Biochemist: The target is the CXXX repeat peptide modification system protein from Clostridium botulinum, possibly just one domain of it: MEVENLDNLIITESERNKLEEIIEKIASLKNIYNMVKDNSSAIEFNINIESLENEIKEEQASYNEWWDDIYIKYNLDINEKYILMFEECTLKKQKCS

The starting design is a 69-residue minibinder: MRERATRVAKILELFAQAVAYLLADLNRPDGDGFDSRYVRSISSPEERREIRRRFLAGIRRYFARVLRQ

Predicted structure:
């Protein structure tokens, strides 16, 4: 049944925008990290793997905190996994966990 | 003087490579570029283009910071 939309919850645009910022930072850092692994000369410019790993860990913690806050605010079932539909600002249950 | 121009050129080269990694990842035919479960749960082509722009902006900001050092 494709009616997971009945379990959909609408979050605020501010909440959606915050997650977008976190995801953007993580994705940007991971692309830079993968590039740095192939280019040892990046160290000359204070672009090093350890620093990038720490920045990524910090943003991953922000990502987890965002979801924790959302589960609490919207009283979501901790046994259910949700994804965010960014354009609709809607939380959708994942059917196959 | 020449050393600074060389430094800038090298940093811009690194920036271009990071952008190439992003674009290669995002332009795959099946759309499995990033972990698709939380970035690609959005099926709208317009949202995908916006995510691409935001990722590129993130890389640009990082290298702008590096250039200022």
């Amino acid at each position: 049944m494709e009616v997971e939309n009945l379990d959909n919850l609408i979050i605020t645009e501010s909440e959606r925008n915050k997650l977008e910022e976190i995801i953007e930072k993580i994705a940007s850092l991971k692309n830079i990290y993968n590039m740095v692994k192939d280019n040892s000369s990046a160290i000359e410019f204070n672009i090093n793997i350890e620093s990038l790993e720490n920045e990524i860990k910090e943003e991953q913690a922000s990502y987890n905190e965002w979801w924790d806050d959302i589960y609490i605010k919207y009283n979501l079932d901790i046994n259910e996994k949700y994804i965010l539909m960014f354009e609709e600002c809607t939380l959708k249950k994942q059917k196959c966990s | 003087m020449r050393e600074r121009a060389t430094r800038v050129a090298k940093i811009l080269e690194l920036f271009a490579q990071a952008v190439a990694y992003l674009l290669a990842d995002l332009n795959r035919p099946d759309g499995d570029g990033f972990d698709s479960r939380y970035v690609r749960s959005i099926s709208s082509p317009e949202e995908r283009r916006e995510i691409r722009r935001r990722f590129l902006a993130g890389i640009r900001r990082y290298f702008a910071r590096v250039l200022r050092q």

Where do they meet?

Structural biologist: Binder helices 1 and 3 lie against the target's helical stretch from Glu20 to Asp38 and the loop running on to Ile47, with helix 2 touching target Ile23. All structures and binding effects here are computed, not measured.

Biochemist: Does Y62A enhance affinity over the starting design?

Structural biologist: No, predicted affinity is greatly diminished. Binder Tyr62, in helix 3, rests against target Leu29, Ile32, Ile47 and Leu52. Alanine probably leaves that hydrophobic patch uncovered, and no reliable binding mode emerges.

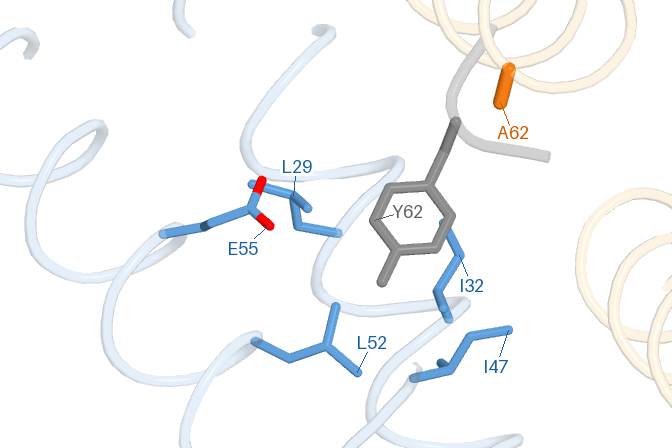
Y62A overlaid on the earlier pose by target Leu29, Ile32, Ile47 and Leu52, with the old side chain gray, the new orange and target residues blue. The close-ups each come from a single predicted structure, whose polar contacts are dashed; the discussion ignores those that don't recur across predictions.

Biochemist: What's the combined effect of L14V, E47A and Q69T?

Structural biologist: Negative, by prediction, with no dependable pose. Binder Leu14 in helix 1 contacts target Met35, Asn39, Ala42 and Phe45, binder Glu47 sits near the like-charged target Glu87, and binder Gln69 grazes the target loop. Valine may be too short, but the substitutions can't be separated.

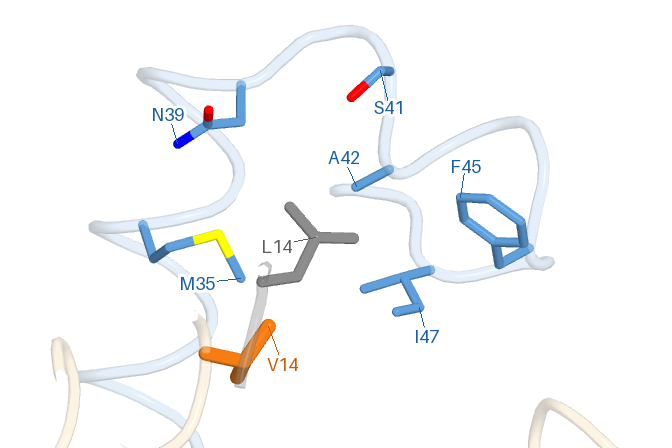
L14V overlaid on the earlier pose near target Met35, Asn39, Ala42 and Phe45.

Biochemist: Is Y21D a stronger or weaker binder?

Structural biologist: Much weaker in the model, with its placement uncertain. Binder Tyr21, in helix 1, lies on target Asn34 and Met35 and hydrogen-bonds to Asp38. Aspartate presumably sacrifices the ring's packing and brings negative charge toward that acid.

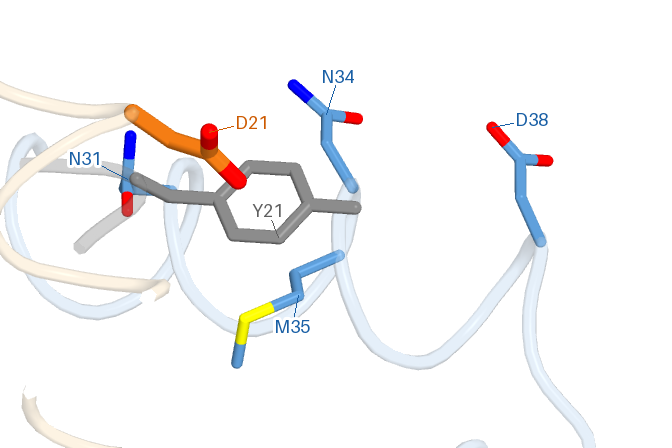
Y21D beside target Asn34, Met35 and Asp38.

Biochemist: Does S41P improve affinity?

Structural biologist: No, computed affinity drops and the pose becomes doubtful. Binder Ser41 has no consistent target contact to explain this, though proline could distort helix 2.

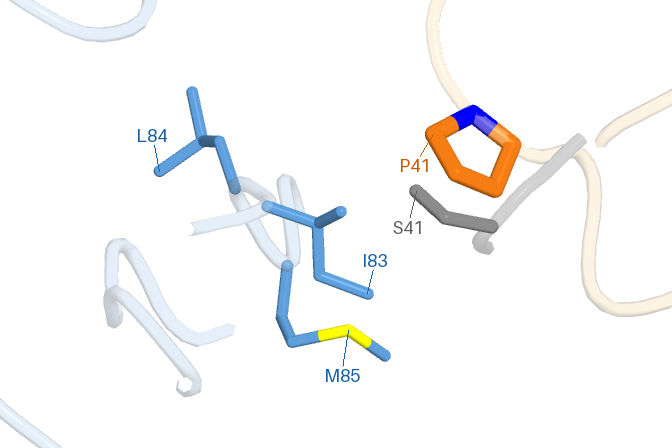
S41P near target Ile83, Leu84 and Met85.

Biochemist: What does F63I do to binding?

Structural biologist: Negative, and strongly so in the prediction, which finds no convincing pose. Binder Phe63 in helix 3 covers target Ile32 and Ile47. Isoleucine is also hydrophobic, but perhaps lacks the ring's reach and flat face.

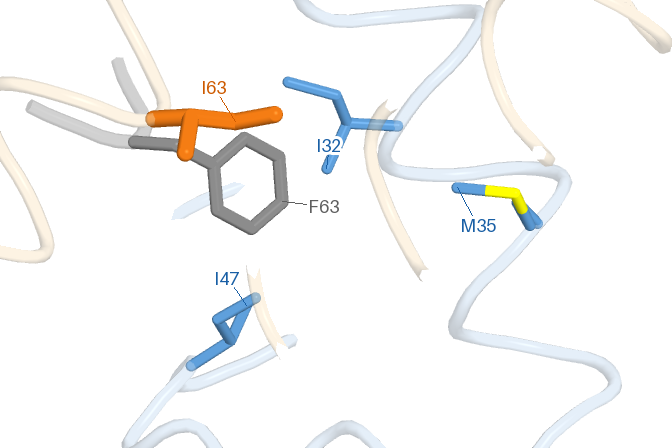
F63I beside target Ile32, Met35 and Ile47.

Biochemist: Is Y21R stronger or weaker?

Structural biologist: Predicted weaker, with no settled pose. Arginine could in principle pair with target Asp38, but charge apparently can't replace the tyrosine ring against target Asn34 and Met35.

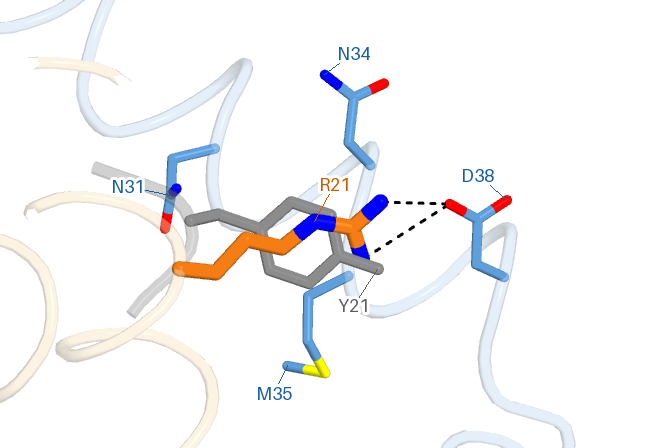
Y21R beside target Asn34, Met35 and Asp38.

Biochemist: Does I11A show enhanced affinity?

Structural biologist: No, expected affinity is diminished, and the docking is unreliable. Binder Ile11 in helix 1 leans on target Phe45, which alanine is probably too small to reach.

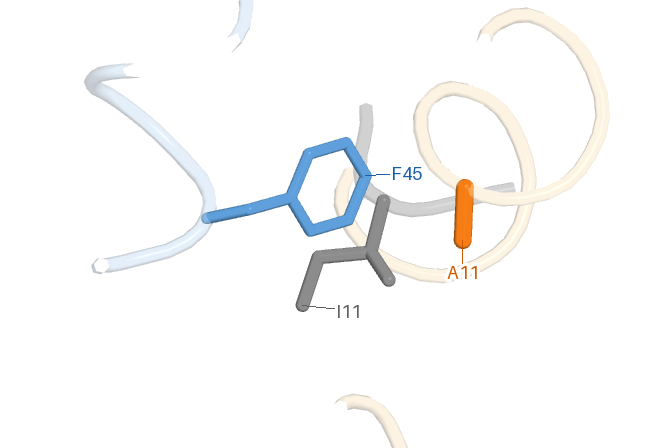
I11A beside target Phe45.

Biochemist: What's the effect of F55I?

Structural biologist: Strongly positive in the model, so this becomes the current lead. Binder Phe55 in helix 3 sits on target Glu24 and Ala27, with a backbone hydrogen bond to Ser28. Isoleucine keeps all that and also nestles against Ser28, suggesting that a compact side chain fits this helical face better.

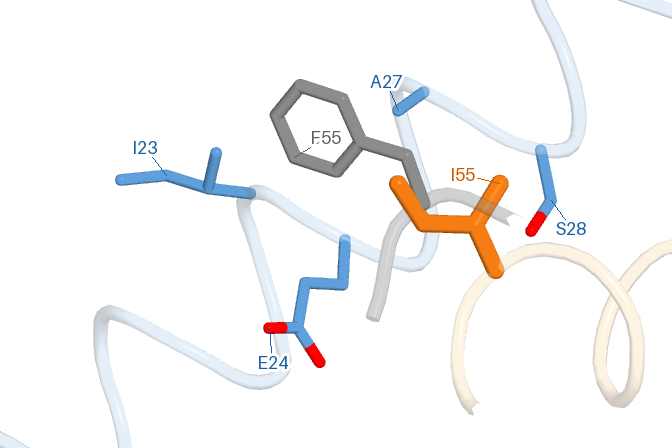
F55I against target Glu24, Ala27 and Ser28.

Biochemist: Is R7K stronger or weaker than the current lead?

Structural biologist: Weaker, as computed. Arginine and lysine at this helix 1 position both touch target Phe45, and binder Phe34 gains contact with target Ile23, so the contacts don't account for the decline.

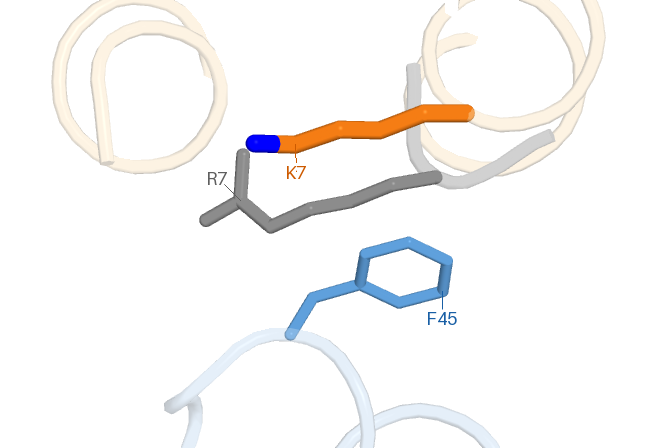
R7K beside target Phe45.

Biochemist: Does R40N enhance affinity?

Structural biologist: No, predicted affinity is comparable, and the current lead stays. Binder Arg40 in helix 2 forms a salt bridge with target Glu20 and touches Phe86. Asparagine does neither, and neighboring backbone bonds to target Leu84 disappear, while binder Phe34 meets target Ile23. The salt bridge seems dispensable.

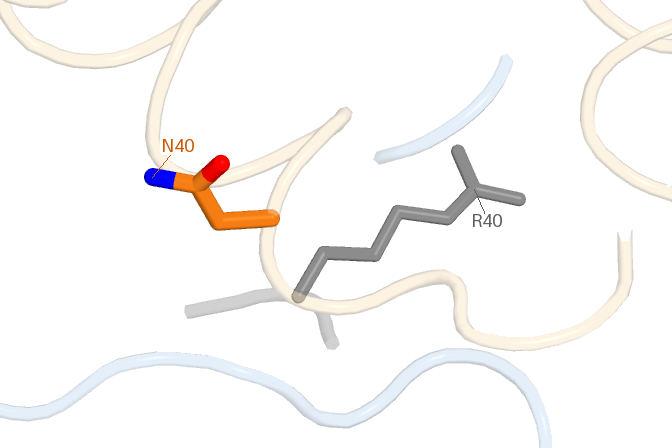
R40N, with the old binder overlaid on the new pose.

Biochemist: What do F34P, D35P and V66L do together?

Structural biologist: The predicted effect is positive, making this design the current lead. Binder positions 34 and 35, in helix 2, lack stable target contacts before and after, while position 66 in helix 3 stays on target Ile47. Elsewhere, binder Leu14 gains target Ile47, binder Tyr62 gains target Leu29, and binder Ala18 forms a backbone hydrogen bond to target Asn31, though helix 1 loses packing on target Phe45. The binder may seat differently, but no single substitution can be credited.

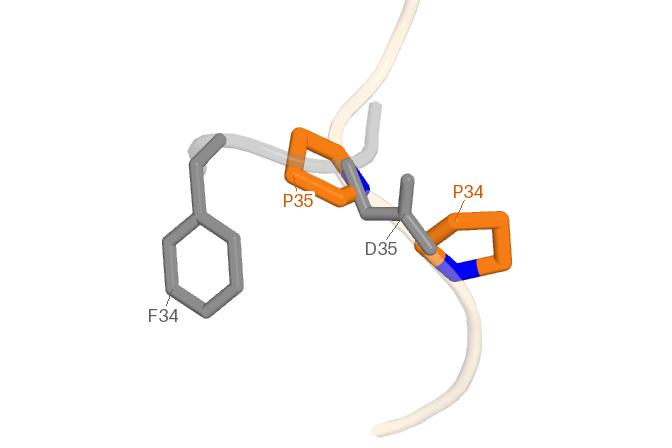
F34P and D35P, with the old binder overlaid on the new pose.

Biochemist: Is the design with Y38W, I59K and Y62L stronger or weaker?

Structural biologist: Far weaker by prediction, with no trustworthy pose. Binder Tyr38 touches target Ile23, Leu84 and Phe86, while binder Ile59 and Tyr62 share target Ile32. Crowding by tryptophan, lysine's charge on a hydrophobic surface, or losing the ring at 62 could each contribute.

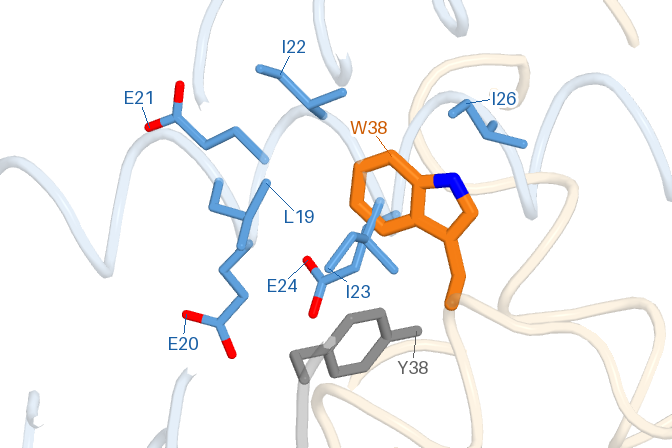
Y38W overlaid on the earlier pose near target Glu20, Ile23 and Glu24.

Biochemist: Do K10I, Y21R and R37E together enhance affinity?

Structural biologist: No, modelled affinity falls sharply and the binding mode is unresolved. Binder Lys10 touches target Phe45, and binder Arg37 lies on target Trp67 and hydrogen-bonds to Tyr71 and the Tyr82 backbone. Y21R is unfavorable alone, and reversing the charge at 37 may add to that.

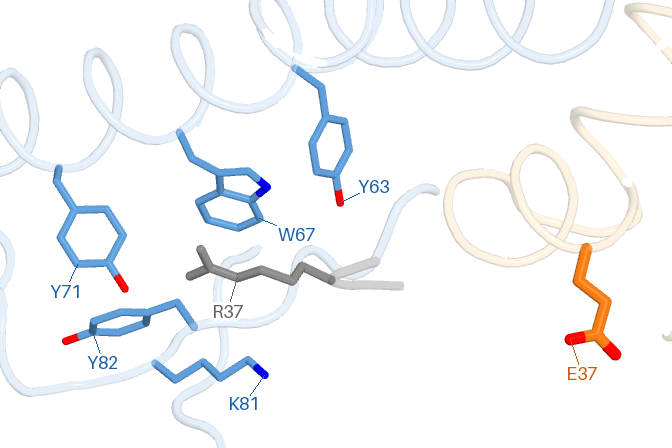
R37E overlaid on the earlier pose near target Trp67, Tyr71 and Tyr82.

Biochemist: What's the effect of Y21V, V39I and R54L?

Structural biologist: Very negative in the prediction, without a credible pose. The Tyr21 ring goes, as do the salt bridges from binder Arg54 in helix 3 to target Glu20 and Glu24. Binder Val39, backbone-bonded to target Leu84 and Phe86, grows bulkier. Any of these might matter.

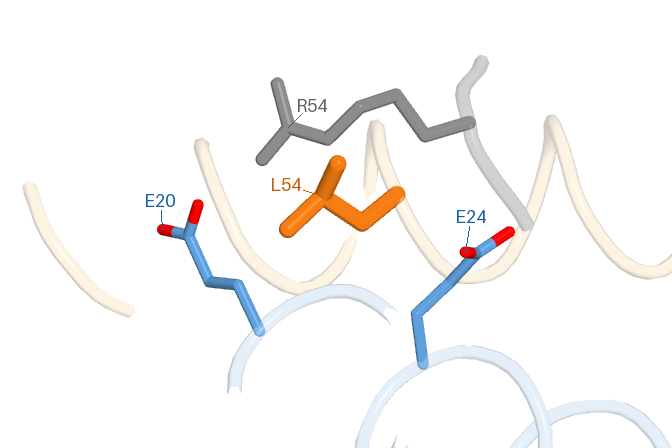
R54L beside target Glu20 and Glu24.

Biochemist: Is R40E a stronger or weaker binder?

Structural biologist: Predicted to be much weaker. Glutamate gives up arginine's contacts with target Glu20 and Phe86 and only brushes Gln94, while binder Glu47 comes near target Glu87. Since neutral asparagine is tolerated in the earlier background, repulsion from this acidic region is a likelier cause than the missing salt bridge.

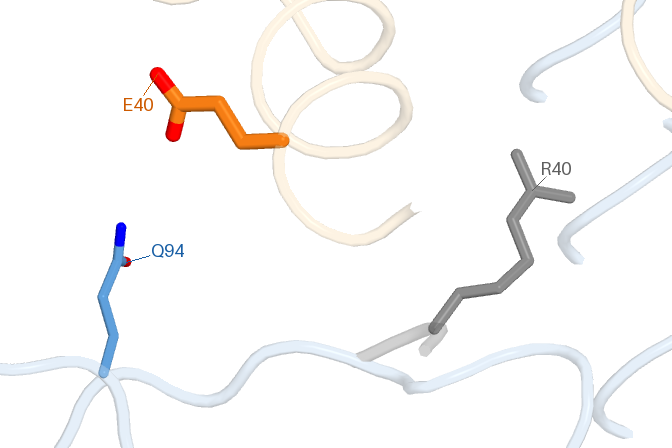
R40E near target Gln94, with the old binder overlaid on the new pose.

Biochemist: Does Q17M improve on the current lead's affinity?

Structural biologist: Yes, computed affinity is enhanced, and it becomes the current lead. Binder Gln17 in helix 1 touches target Met35 and hydrogen-bonds to Asn39. Methionine packs against both, and binder Ser44 gains a backbone hydrogen bond to target Glu87. Flexible nonpolar packing may be worth more here than an amide's hydrogen bond.

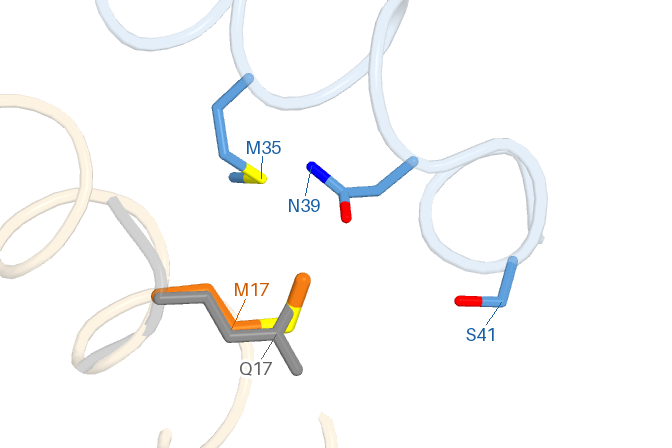
Q17M against target Met35 and Asn39.

Biochemist: How does P34M affect binding?

Structural biologist: Negatively, the model says. In the current lead, binder Pro34 now rests on target Ala27 and Lys30. Methionine reaches target Ile26, Gln60 and Tyr63 instead, and despite gains elsewhere, binder Leu22, Tyr38 and Ile42 lose packing. Proline may hold helix 2 in a better position.

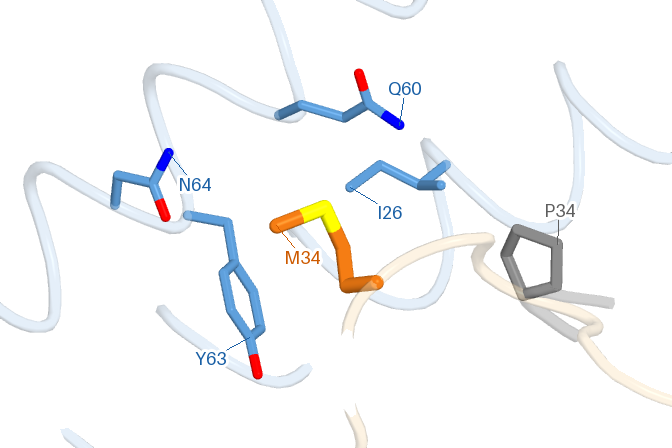
P34M near target Ile26, Gln60 and Tyr63, with the old binder overlaid on the new pose.

Biochemist: Is the design with A20E, Y21R and S41T stronger or weaker?

Structural biologist: Weaker in the prediction, and the pose shifts. Binder Arg21 only skims target Asn31 and Asn34, losing tyrosine's hold on Met35 and Asp38. Binder position 20 stays off the interface, and binder Thr41 gains a backbone hydrogen bond to target Glu87. Y21R is the likely liability, given its result alone.

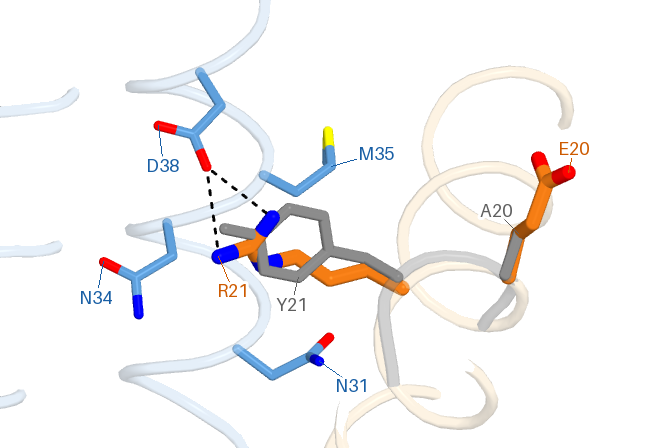
Y21R and A20E near target Asn31, Asn34, Met35 and Asp38.

Biochemist: Does G58L show enhanced affinity?

Structural biologist: No, expected affinity is greatly diminished, and no firm pose results. Binder Gly58 in helix 3 just grazes target Ser28, so there is probably no room for leucine.

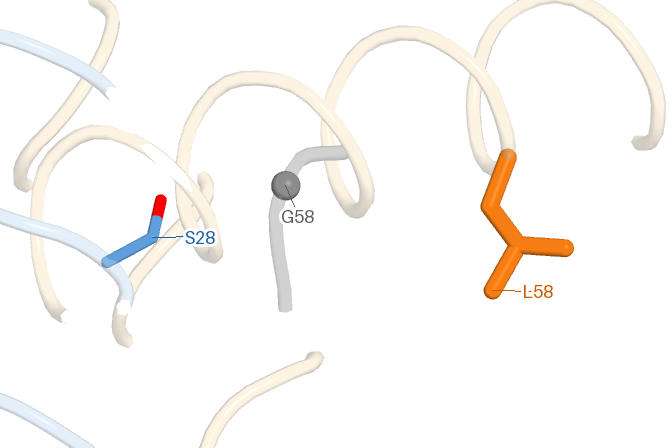
G58L overlaid on the earlier pose beside target Ser28.

Biochemist: Which design is best overall?

Structural biologist: The one carrying Q17M, F34P, D35P, F55I and V66L, predicted to bind far better than the start, with a confidently modelled interface: MRERATRVAKILELFAMAVAYLLADLNRPDGDGPPSRYVRSISSPEERREIRRRILAGIRRYFARLLRQ

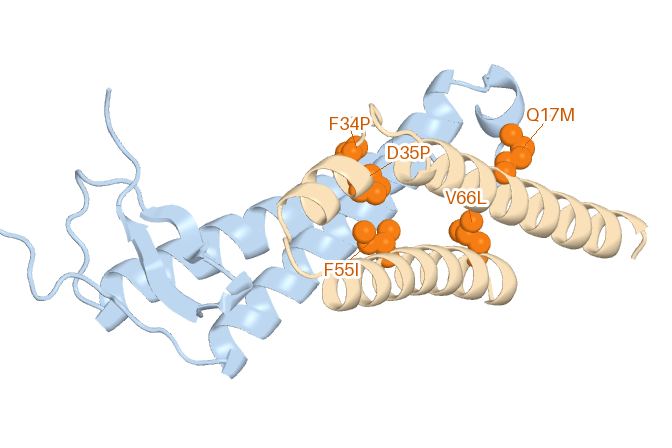
The final complex, with the target pale blue, the binder pale orange and side chains that differ from the start as orange spheres.

Biochemist: So what does this target want from a binder?

Structural biologist: The predictions favor aromatic rings at binder positions 62 and 63, over target Leu29, Ile32, Ile47 and Leu52, and tyrosine at 21, against target Asn34, Met35 and Asp38. They favor compact isoleucine at 55, methionine at 17, isoleucine over alanine at 11, and proline over methionine at 34. Binder Leu14 and Ile59 add packing, and binder Arg54 and Arg65 pair with target acids, though none of these is tested alone. The predictions argue against shrinking or charging the aromatic positions, bulk at 58, proline at 41, and negative charge at 40, beside the target's glutamates.